Reshaping a nanobody against a bacterial cupin domain

The target was a bacterial cupin domain, with this sequence: MKIIKNTASQSLQGPEATFSGRVRIDNHFEPGSPSRIGAALVTFEPGARTAWHAHGAGQLLYVTEGKGWIQKAGEPKQLIEAGDTVWIAANEKHWHGASQDRAMSHVAVAEASETAPAAIWMEKVTDDEYQA

The starting binder was a nanobody: ELQLVESGGGLVQAGGSLTVSCAASGFTFSNYAIGWSRQAPGKERELVAYIGNEAFIYYEDTVKGRFTISRDNAKNTLYLQMNSLKPEDTAMYYCARWSENMFEPGYWGQGTQVTVSG

The two are predicted to dock like this:
Amino acid sequence: MKIIKNTASQSLQGPEATFSGRVRIDNHFEPGSPSRIGAALVTFEPGARTAWHAHGAGQLLYVTEGKGWIQKAGEPKQLIEAGDTVWIAANEKHWHGASQDRAMSHVAVAEASETAPAAIWMEKVTDDEYQA
Amino acid sequence: ELQLVESGGGLVQAGGSLTVSCAASGFTFSNYAIGWSRQAPGKERELVAYIGNEAFIYYEDTVKGRFTISRDNAKNTLYLQMNSLKPEDTAMYYCARWSENMFEPGYWGQGTQVTVSG
Repeated sequence: MKIIKNTASQSLQGPEATFSGRVRIDNHFEPGSPSRIGAALVTFEPGARTAWHAHGAGQLLYVTEGKGWIQKAGEPKQLIEAGDTVWIAANEKHWHGASQDRAMSHVAVAEASETAPAAIWMEKVTDDEYQA
Repeated sequence: ELQLVESGGGLVQAGGSLTVSCAASGFTFSNYAIGWSRQAPGKERELVAYIGNEAFIYYEDTVKGRFTISRDNAKNTLYLQMNSLKPEDTAMYYCARWSENMFEPGYWGQGTQVTVSG
């Protein structure tokens, strides 16, 4: 059994290549073989968001605080808020982030393997796309 | 030094076929999922296909049945055979190796242009 204490972990900034705006990543955890899970708590400041991306084995989001947006490519933006669980199926191109006026935090869980990449990062979400 | 170098792009008539390839170096090629994305002018980059170790292959719905991805791990080379090409397939095609960490970017080549006329 392993406990990752939040007080013992340093927050990481979300990389600029894969995020827009201020994003914080806490408690990133990958237990290793035989498990293929990666998990973290991700916090988006207002207006911050991921780039467009997909997950080879899907992604679970559980929104812990605030309000945000999620959008599958080719579909309208949808609101997500604290208490929501989101399942993104394997290889679905999407983005998510905070709303314009409220921060948002979620747990992210994704799986990686030799046959299914944990994330497939694509282009950034433009201001026009974000505001649409 | 990690490098992904695409080649084989060009001009082809609608209904025609083309194969693009990607030469990889600077990492253990067989240990990574690798694939293709594309970007048409004025459009977003989209996933086309990827191939994992040996058996797992994904195709985007718009190319399924027309495109075939394969890899040769002995030559560190990735291929995309494109059949029944349409003008909508016109794009810059990028070879990509994705990160195992869900937050870090992957690696991309410079791309090879595919132009489908007619």

The site included a largely nonpolar patch around target Phe19, Ile25, Ala40 and Val42, a loop and strand running from Glu114 to Glu123, and nearby Asn91. Residues are numbered sequentially along each chain, without an antibody numbering scheme. All structures and outcomes here were predictions, untested by experiment. Each mutant was built on and compared with the best design so far, called the working design.

The first mutant was G52Y/W98I. In the binder's CDR2, Gly52 had grazed target Glu114 and Thr115, while Trp98 in CDR3 had rested on target Ile120. The pair underperformed the starting design in silico and was dropped. No reliable binding arrangement emerged, and the effects of the two replacements could not be separated.

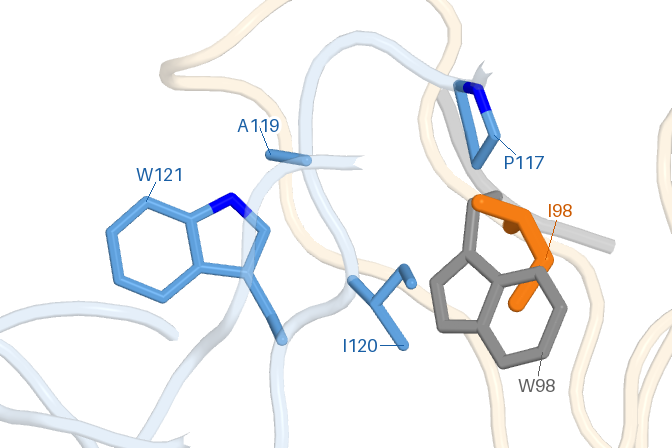
W98I is shown with the old side chain in gray, the new one in orange, and target Pro117, Ala119, Ile120 and Trp121 in blue. Only one of the repeated predictions is pictured each time, with dashes for its possible hydrogen bonds; a bond that most other predictions lack is treated as absent in the text.

Y58L/F103P changed CDR2's Tyr58, which had leaned on target Asn91, and CDR3's Phe103, which had nestled among target Phe19, Ile25, His28, Ala40 and Val42 while its backbone hydrogen-bonded to Thr18. This mutant underperformed by a wide margin and could not be placed with confidence. Losing both aromatic rings, or constraining the loop with proline, may have been responsible.

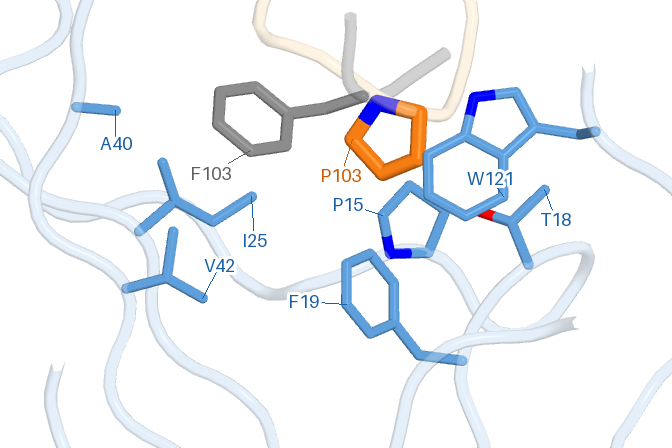
F103P is shown with target Thr18, Phe19, Ile25, Ala40 and Val42.

Next came N53R/M102Y/P105Y. CDR2's Asn53 had shared a backbone hydrogen bond with target Glu114. In CDR3, Met102 had lain against target Gly38, Ala39, Ala108 and Ala118, its backbone bonded to Trp121, and Pro105 had met target Ala17 and Thr18. The combination underperformed in silico. Its placement was uncertain, though the added rings might have crowded CDR3.

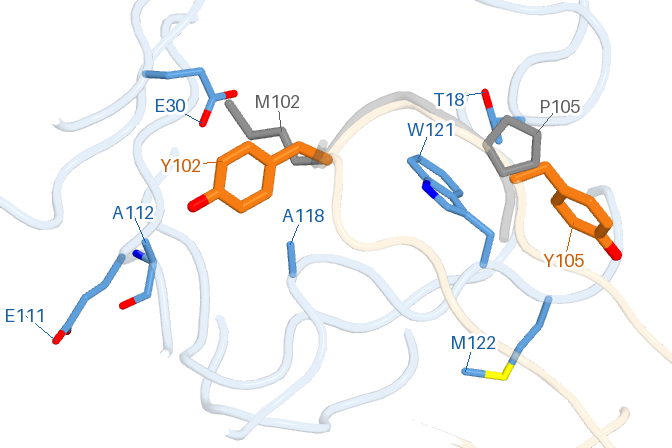
M102Y and P105Y appear with target Thr18, Glu30, Ala118 and Trp121.

Y58W/G106T enlarged the ring beside target Asn91 and replaced CDR3's Gly106, which had lacked a steady partner. It outperformed the starting design and became the working design. Trp58 still met Asn91, while Thr106 lay against target Trp121 and hydrogen-bonded to its backbone. Binder Ser99 gained backbone bonds to target Ala118 and Ala119, although some contacts disappeared, including Phe103's bond to target Thr18. Better anchoring along the target strand was a plausible cause, but neither replacement was tested alone.

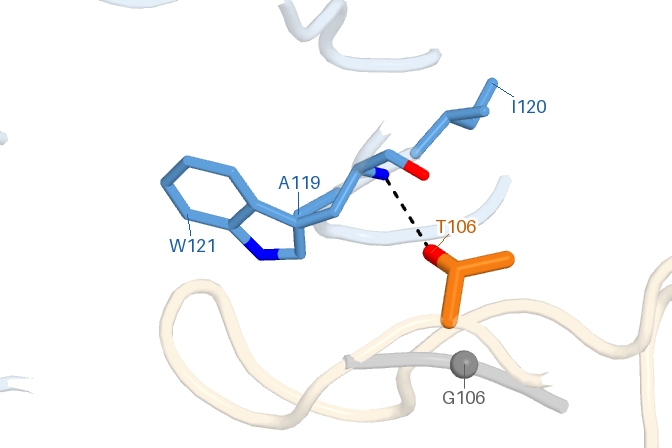
G106T is shown with target Ala119, Ile120 and Trp121.

G52Y was then made by itself, at the glycine that had just brushed target Thr115. In silico it underperformed the working design badly, giving no dependable complex. The space beside this target loop was probably too tight for a tyrosine ring.

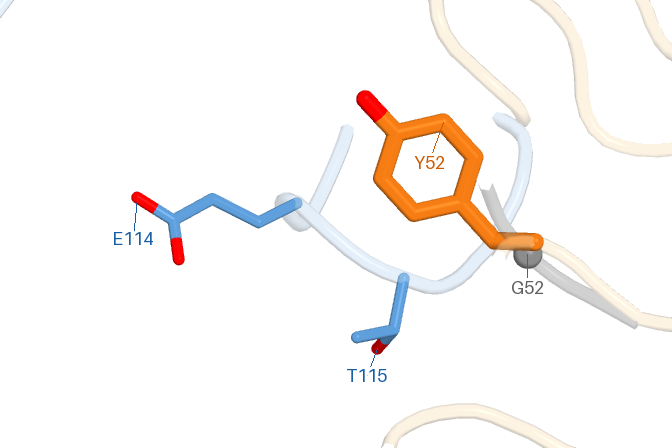
G52Y is laid onto the earlier design's pose, with target Glu114 and Thr115.

F103Y added a hydroxyl to the ring seated among target Phe19, Ile25, His28, Ala40 and Val42. The mutant underperformed, and its position on the target was unresolved. Burying a hydroxyl is costly without a hydrogen-bond partner, which this mostly nonpolar pocket may not have supplied.

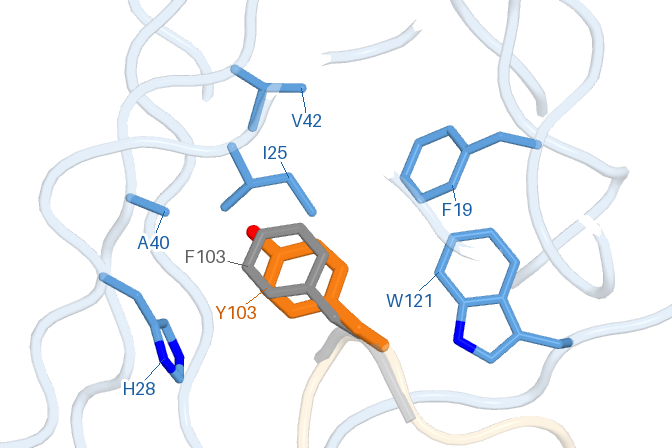
F103Y appears with target Phe19, Ile25, His28, Ala40 and Val42.

G52T returned to the binder glycine at the edge of target Thr115. This replacement outperformed the working design in silico and was kept. Thr52 fitted against target Glu114 and Thr115 and hydrogen-bonded to the Glu114 backbone, and binder Phe56 now reached Glu114 too. Threonine seemed small enough to fit where tyrosine had not, with a hydroxyl suited to the loop's backbone.

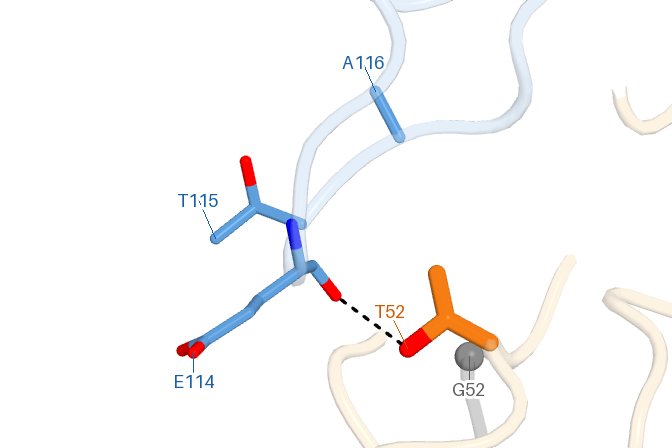
G52T is shown with target Glu114, Thr115 and Ala116.

T106V swapped a hydroxyl for a methyl group on the threonine that had bonded to the backbone of target Trp121. The mutant underperformed. Val106 still touched Trp121, but the hydrogen bond was gone, as were binder Ser99's backbone bonds to target Ala118 and Ala119. Because valine and threonine have nearly the same shape, the hydroxyl was the likely source of the difference.

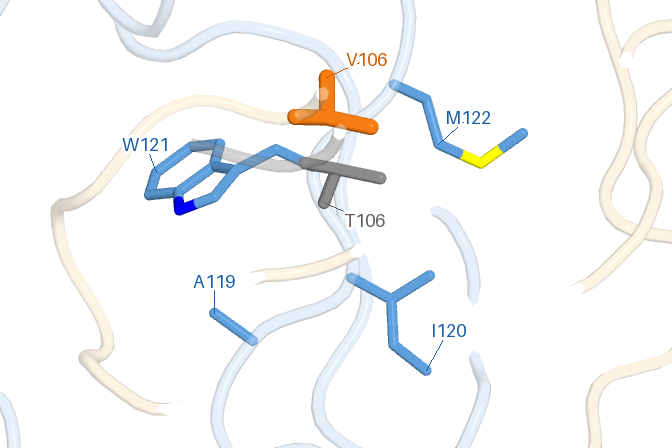
T106V appears with target Ala119, Ile120, Trp121 and Met122.

Y50E/E54N/M102N spanned two loops. In CDR2, Tyr50 had hydrogen-bonded to target Asn91 and covered Ala116, Pro117 and Ile120, and Glu54 had met target Glu114. Met102 had contacted target Gly38, Ala39, Ala108 and Ala110. The mutant underperformed severely in silico, with no trustworthy placement. Trading nonpolar surface for shorter polar groups may have undermined both loops.

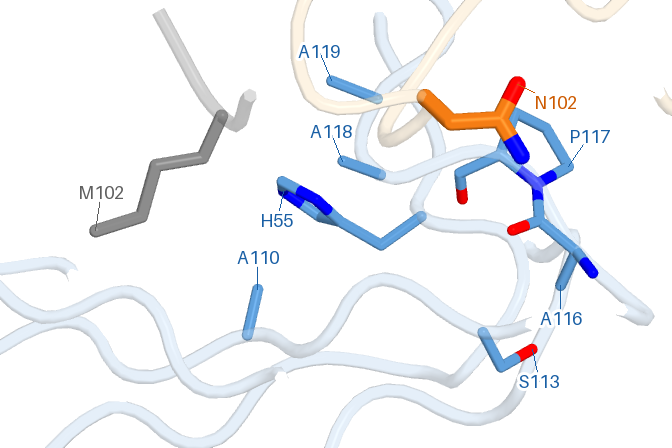
M102N is laid onto the earlier design's pose, with target His55, Ala110 and Ala118.

In W58Q/T106W, the outgoing tryptophan had adjoined target Asn91, and the threonine had bonded to target Trp121. The result greatly underperformed the working design and yielded no convincing complex. Glutamine offered less flat surface, and tryptophan was probably too bulky to mimic threonine, so either could have contributed.

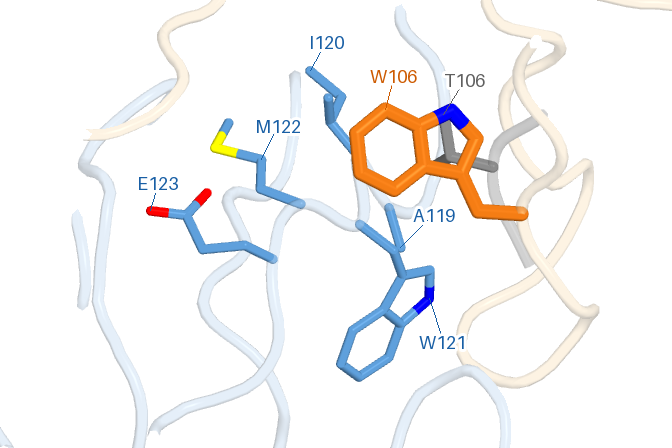
T106W is shown with target Ala119 through Glu123.

M102R/F103D/T106V altered the CDR3 residues that had met the target's alanine-rich patch, Phe19 pocket and Trp121 backbone, respectively. It underperformed heavily in silico, and its binding geometry was left undefined. Beyond the cost already seen for valine, putting charges against nonpolar surfaces was a likely burden.

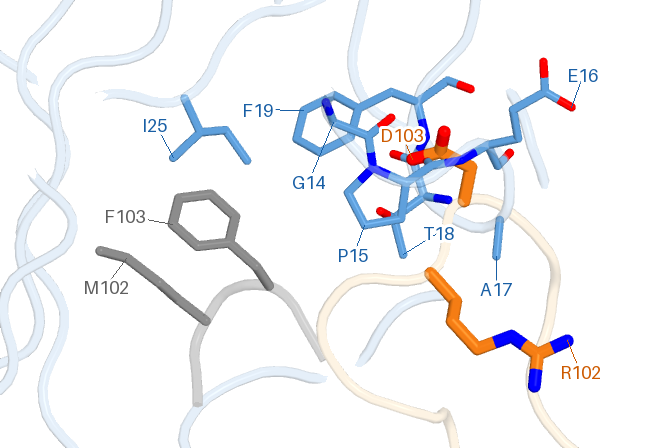
F103D and M102R are laid onto the earlier design's pose, with target Pro15, Thr18, Phe19 and Ile25.

W58Q/W98Y replaced two binder tryptophans, one beside target Asn91 and the other over target Pro117 and Ile120. By a large margin, it underperformed. No credible arrangement was available to explain why. Both mutants containing Gln58 had fared poorly, which suggested a preference for a ring there without isolating it.

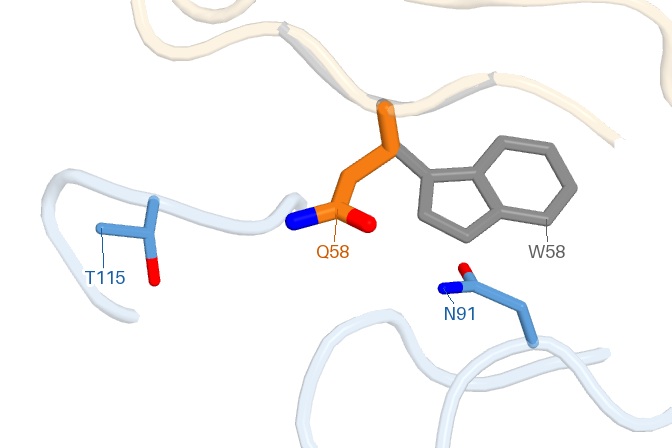
W58Q is laid onto the earlier design's pose, with target Asn91 and Thr115.

E54K/W98I/E100L followed. Glu54 had sat against target Glu114, Trp98 had covered target Pro117 and Ile120, and CDR3's Glu100 had skimmed target Ala112 and Ala118. This mutant far outperformed the working design in silico and took its place. Each new residue kept its predecessor's partners, while binder Ser99 exchanged its backbone bonds for a side-chain bond to the backbone of target Ala119. The contacts thus explained little. Removing two acids and adding a lysine may have eased repulsion near target Glu114, but the credit could not be divided.

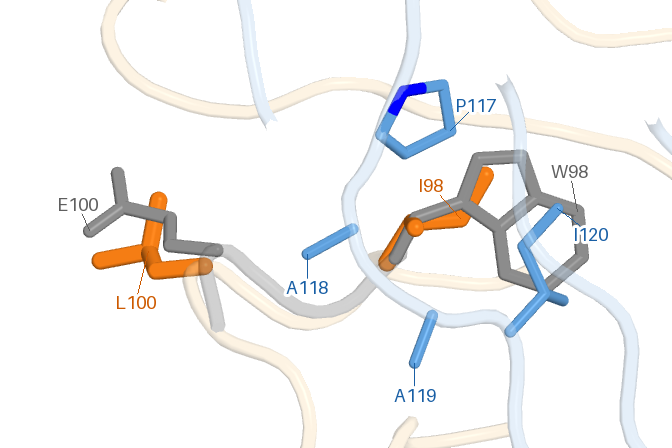
W98I and E100L appear with target Pro117, Ala118, Ala119 and Ile120.

S99G/M102E removed the serine bonded to target Ala119 and the methionine lying on target Gly38, Ala39 and Ala108. It roughly matched the working design and was not adopted. Gly99 had no lasting contact, but Glu102 met target His55, hydrogen-bonded to Gln59 and kept the backbone bond to Trp121. Finding polar partners may have offset the lost contacts.

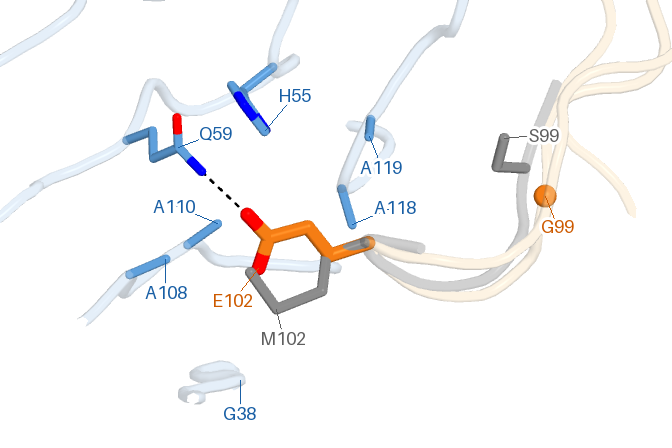
M102E and S99G are shown with target Gly38, His55, Gln59, Ala108 and Ala119.

N101G/P105R changed CDR3's Asn101, only loosely associated with target Glu30, Ala118 and Ala119, and Pro105, which had rested on target Ala17. The pair outperformed the working design in silico and was carried forward. Gly101 remained peripheral and Arg105 kept the Ala17 contact. Binder Phe103 regained its backbone bond to target Thr18, while binder Ser99 lost its bond to target Ala119. A more flexible loop may have settled better into the site.

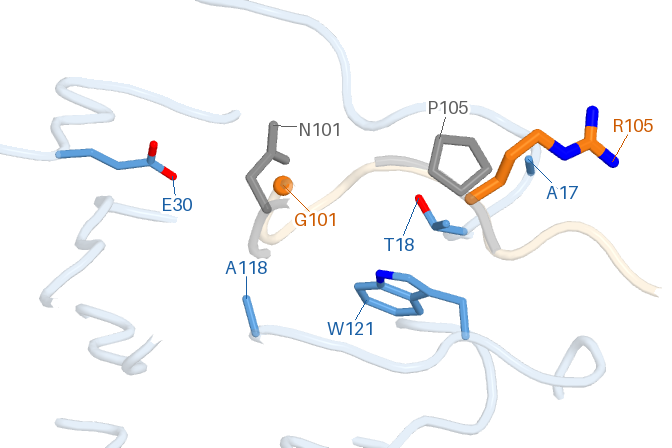
P105R and N101G appear with target Ala17, Thr18, Glu30 and Ala118.

F56Y/F103K replaced the CDR2 ring against target Glu114 and Thr115 and the CDR3 ring in the target's Phe19 pocket. It underperformed sharply. Tyr56 preserved its neighbors, but Lys103 retained only target His28, losing the nonpolar contacts and the bond to Thr18. That made lysine the likelier cause, although it was not tested alone.

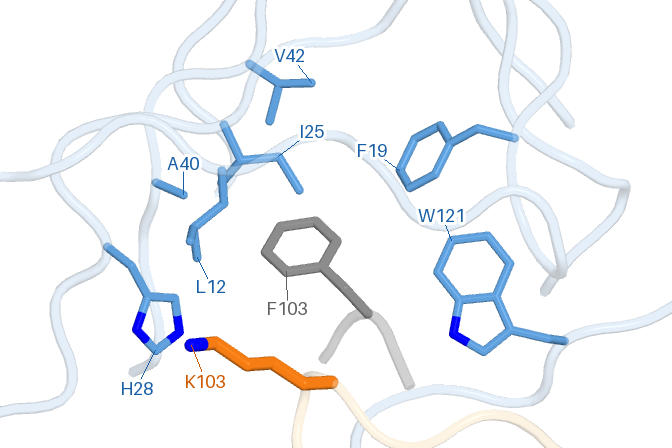
F103K is shown with target Phe19, Ile25, His28, Ala40 and Val42.

E104M/T106K changed CDR3 residues that had both hydrogen-bonded to target Trp121, Glu104 through its backbone and Thr106 through its side chain. In silico the mutant greatly underperformed the working design and could not be reliably positioned. Methionine could in principle have kept a backbone bond, whereas the long lysine was unlikely to reproduce threonine's short reach.

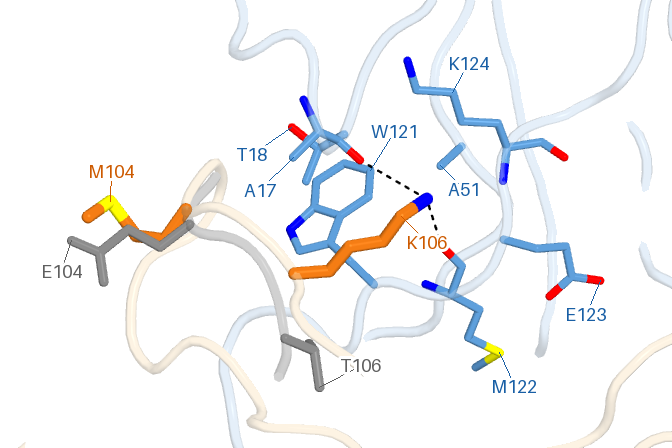
T106K and E104M appear with target Ala17, Thr18, Trp121 and Glu123.

The best design overall carried G52T/E54K/Y58W/W98I/E100L/N101G/P105R/G106T and far outperformed the starting nanobody in silico, with a confidently predicted interface. Its sequence was: ELQLVESGGGLVQAGGSLTVSCAASGFTFSNYAIGWSRQAPGKERELVAYITNKAFIWYEDTVKGRFTISRDNAKNTLYLQMNSLKPEDTAMYYCARISLGMFERTYWGQGTQVTVSG

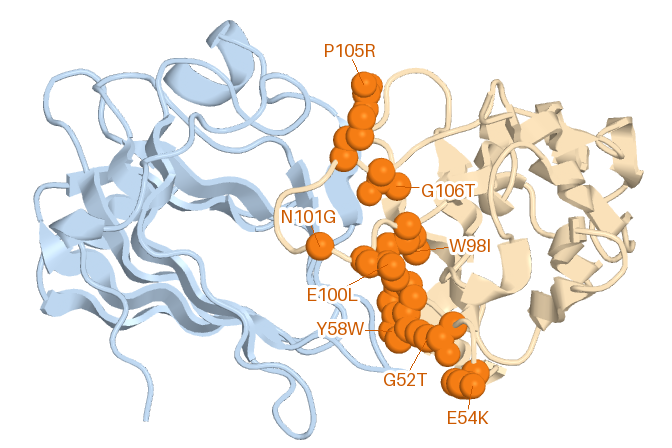
The final complex is shown with the target in pale blue, the binder in pale orange, and side chains that differ from the start as orange spheres.

Against this target, the predictions favored a CDR3 that filled the nonpolar pocket and held the neighboring strand. Binder position 103 was best served by phenylalanine, with even tyrosine disfavored, and position 106 by threonine, whose hydroxyl reached the backbone of target Trp121. The backbones of binder residues 102 and 104 also bonded to Trp121. Methionine suited position 102, although glutamate was tolerated alongside Gly99. Binder Leu47, Tyr50, Ile98 and Trp108 supplied nonpolar surface around target Ile120.

In CDR2, the predictions favored a small hydrogen-bonding side chain at position 52, and the best design kept aromatic rings at 50 and 58 beside target Asn91. Less negative charge at binder positions 54 and 100 and greater flexibility around 101 and 105 accompanied gains, though only in combinations. The changes to avoid were a bulky ring at 52, removal of the hydroxyl at 106, and polar or charged side chains at 103.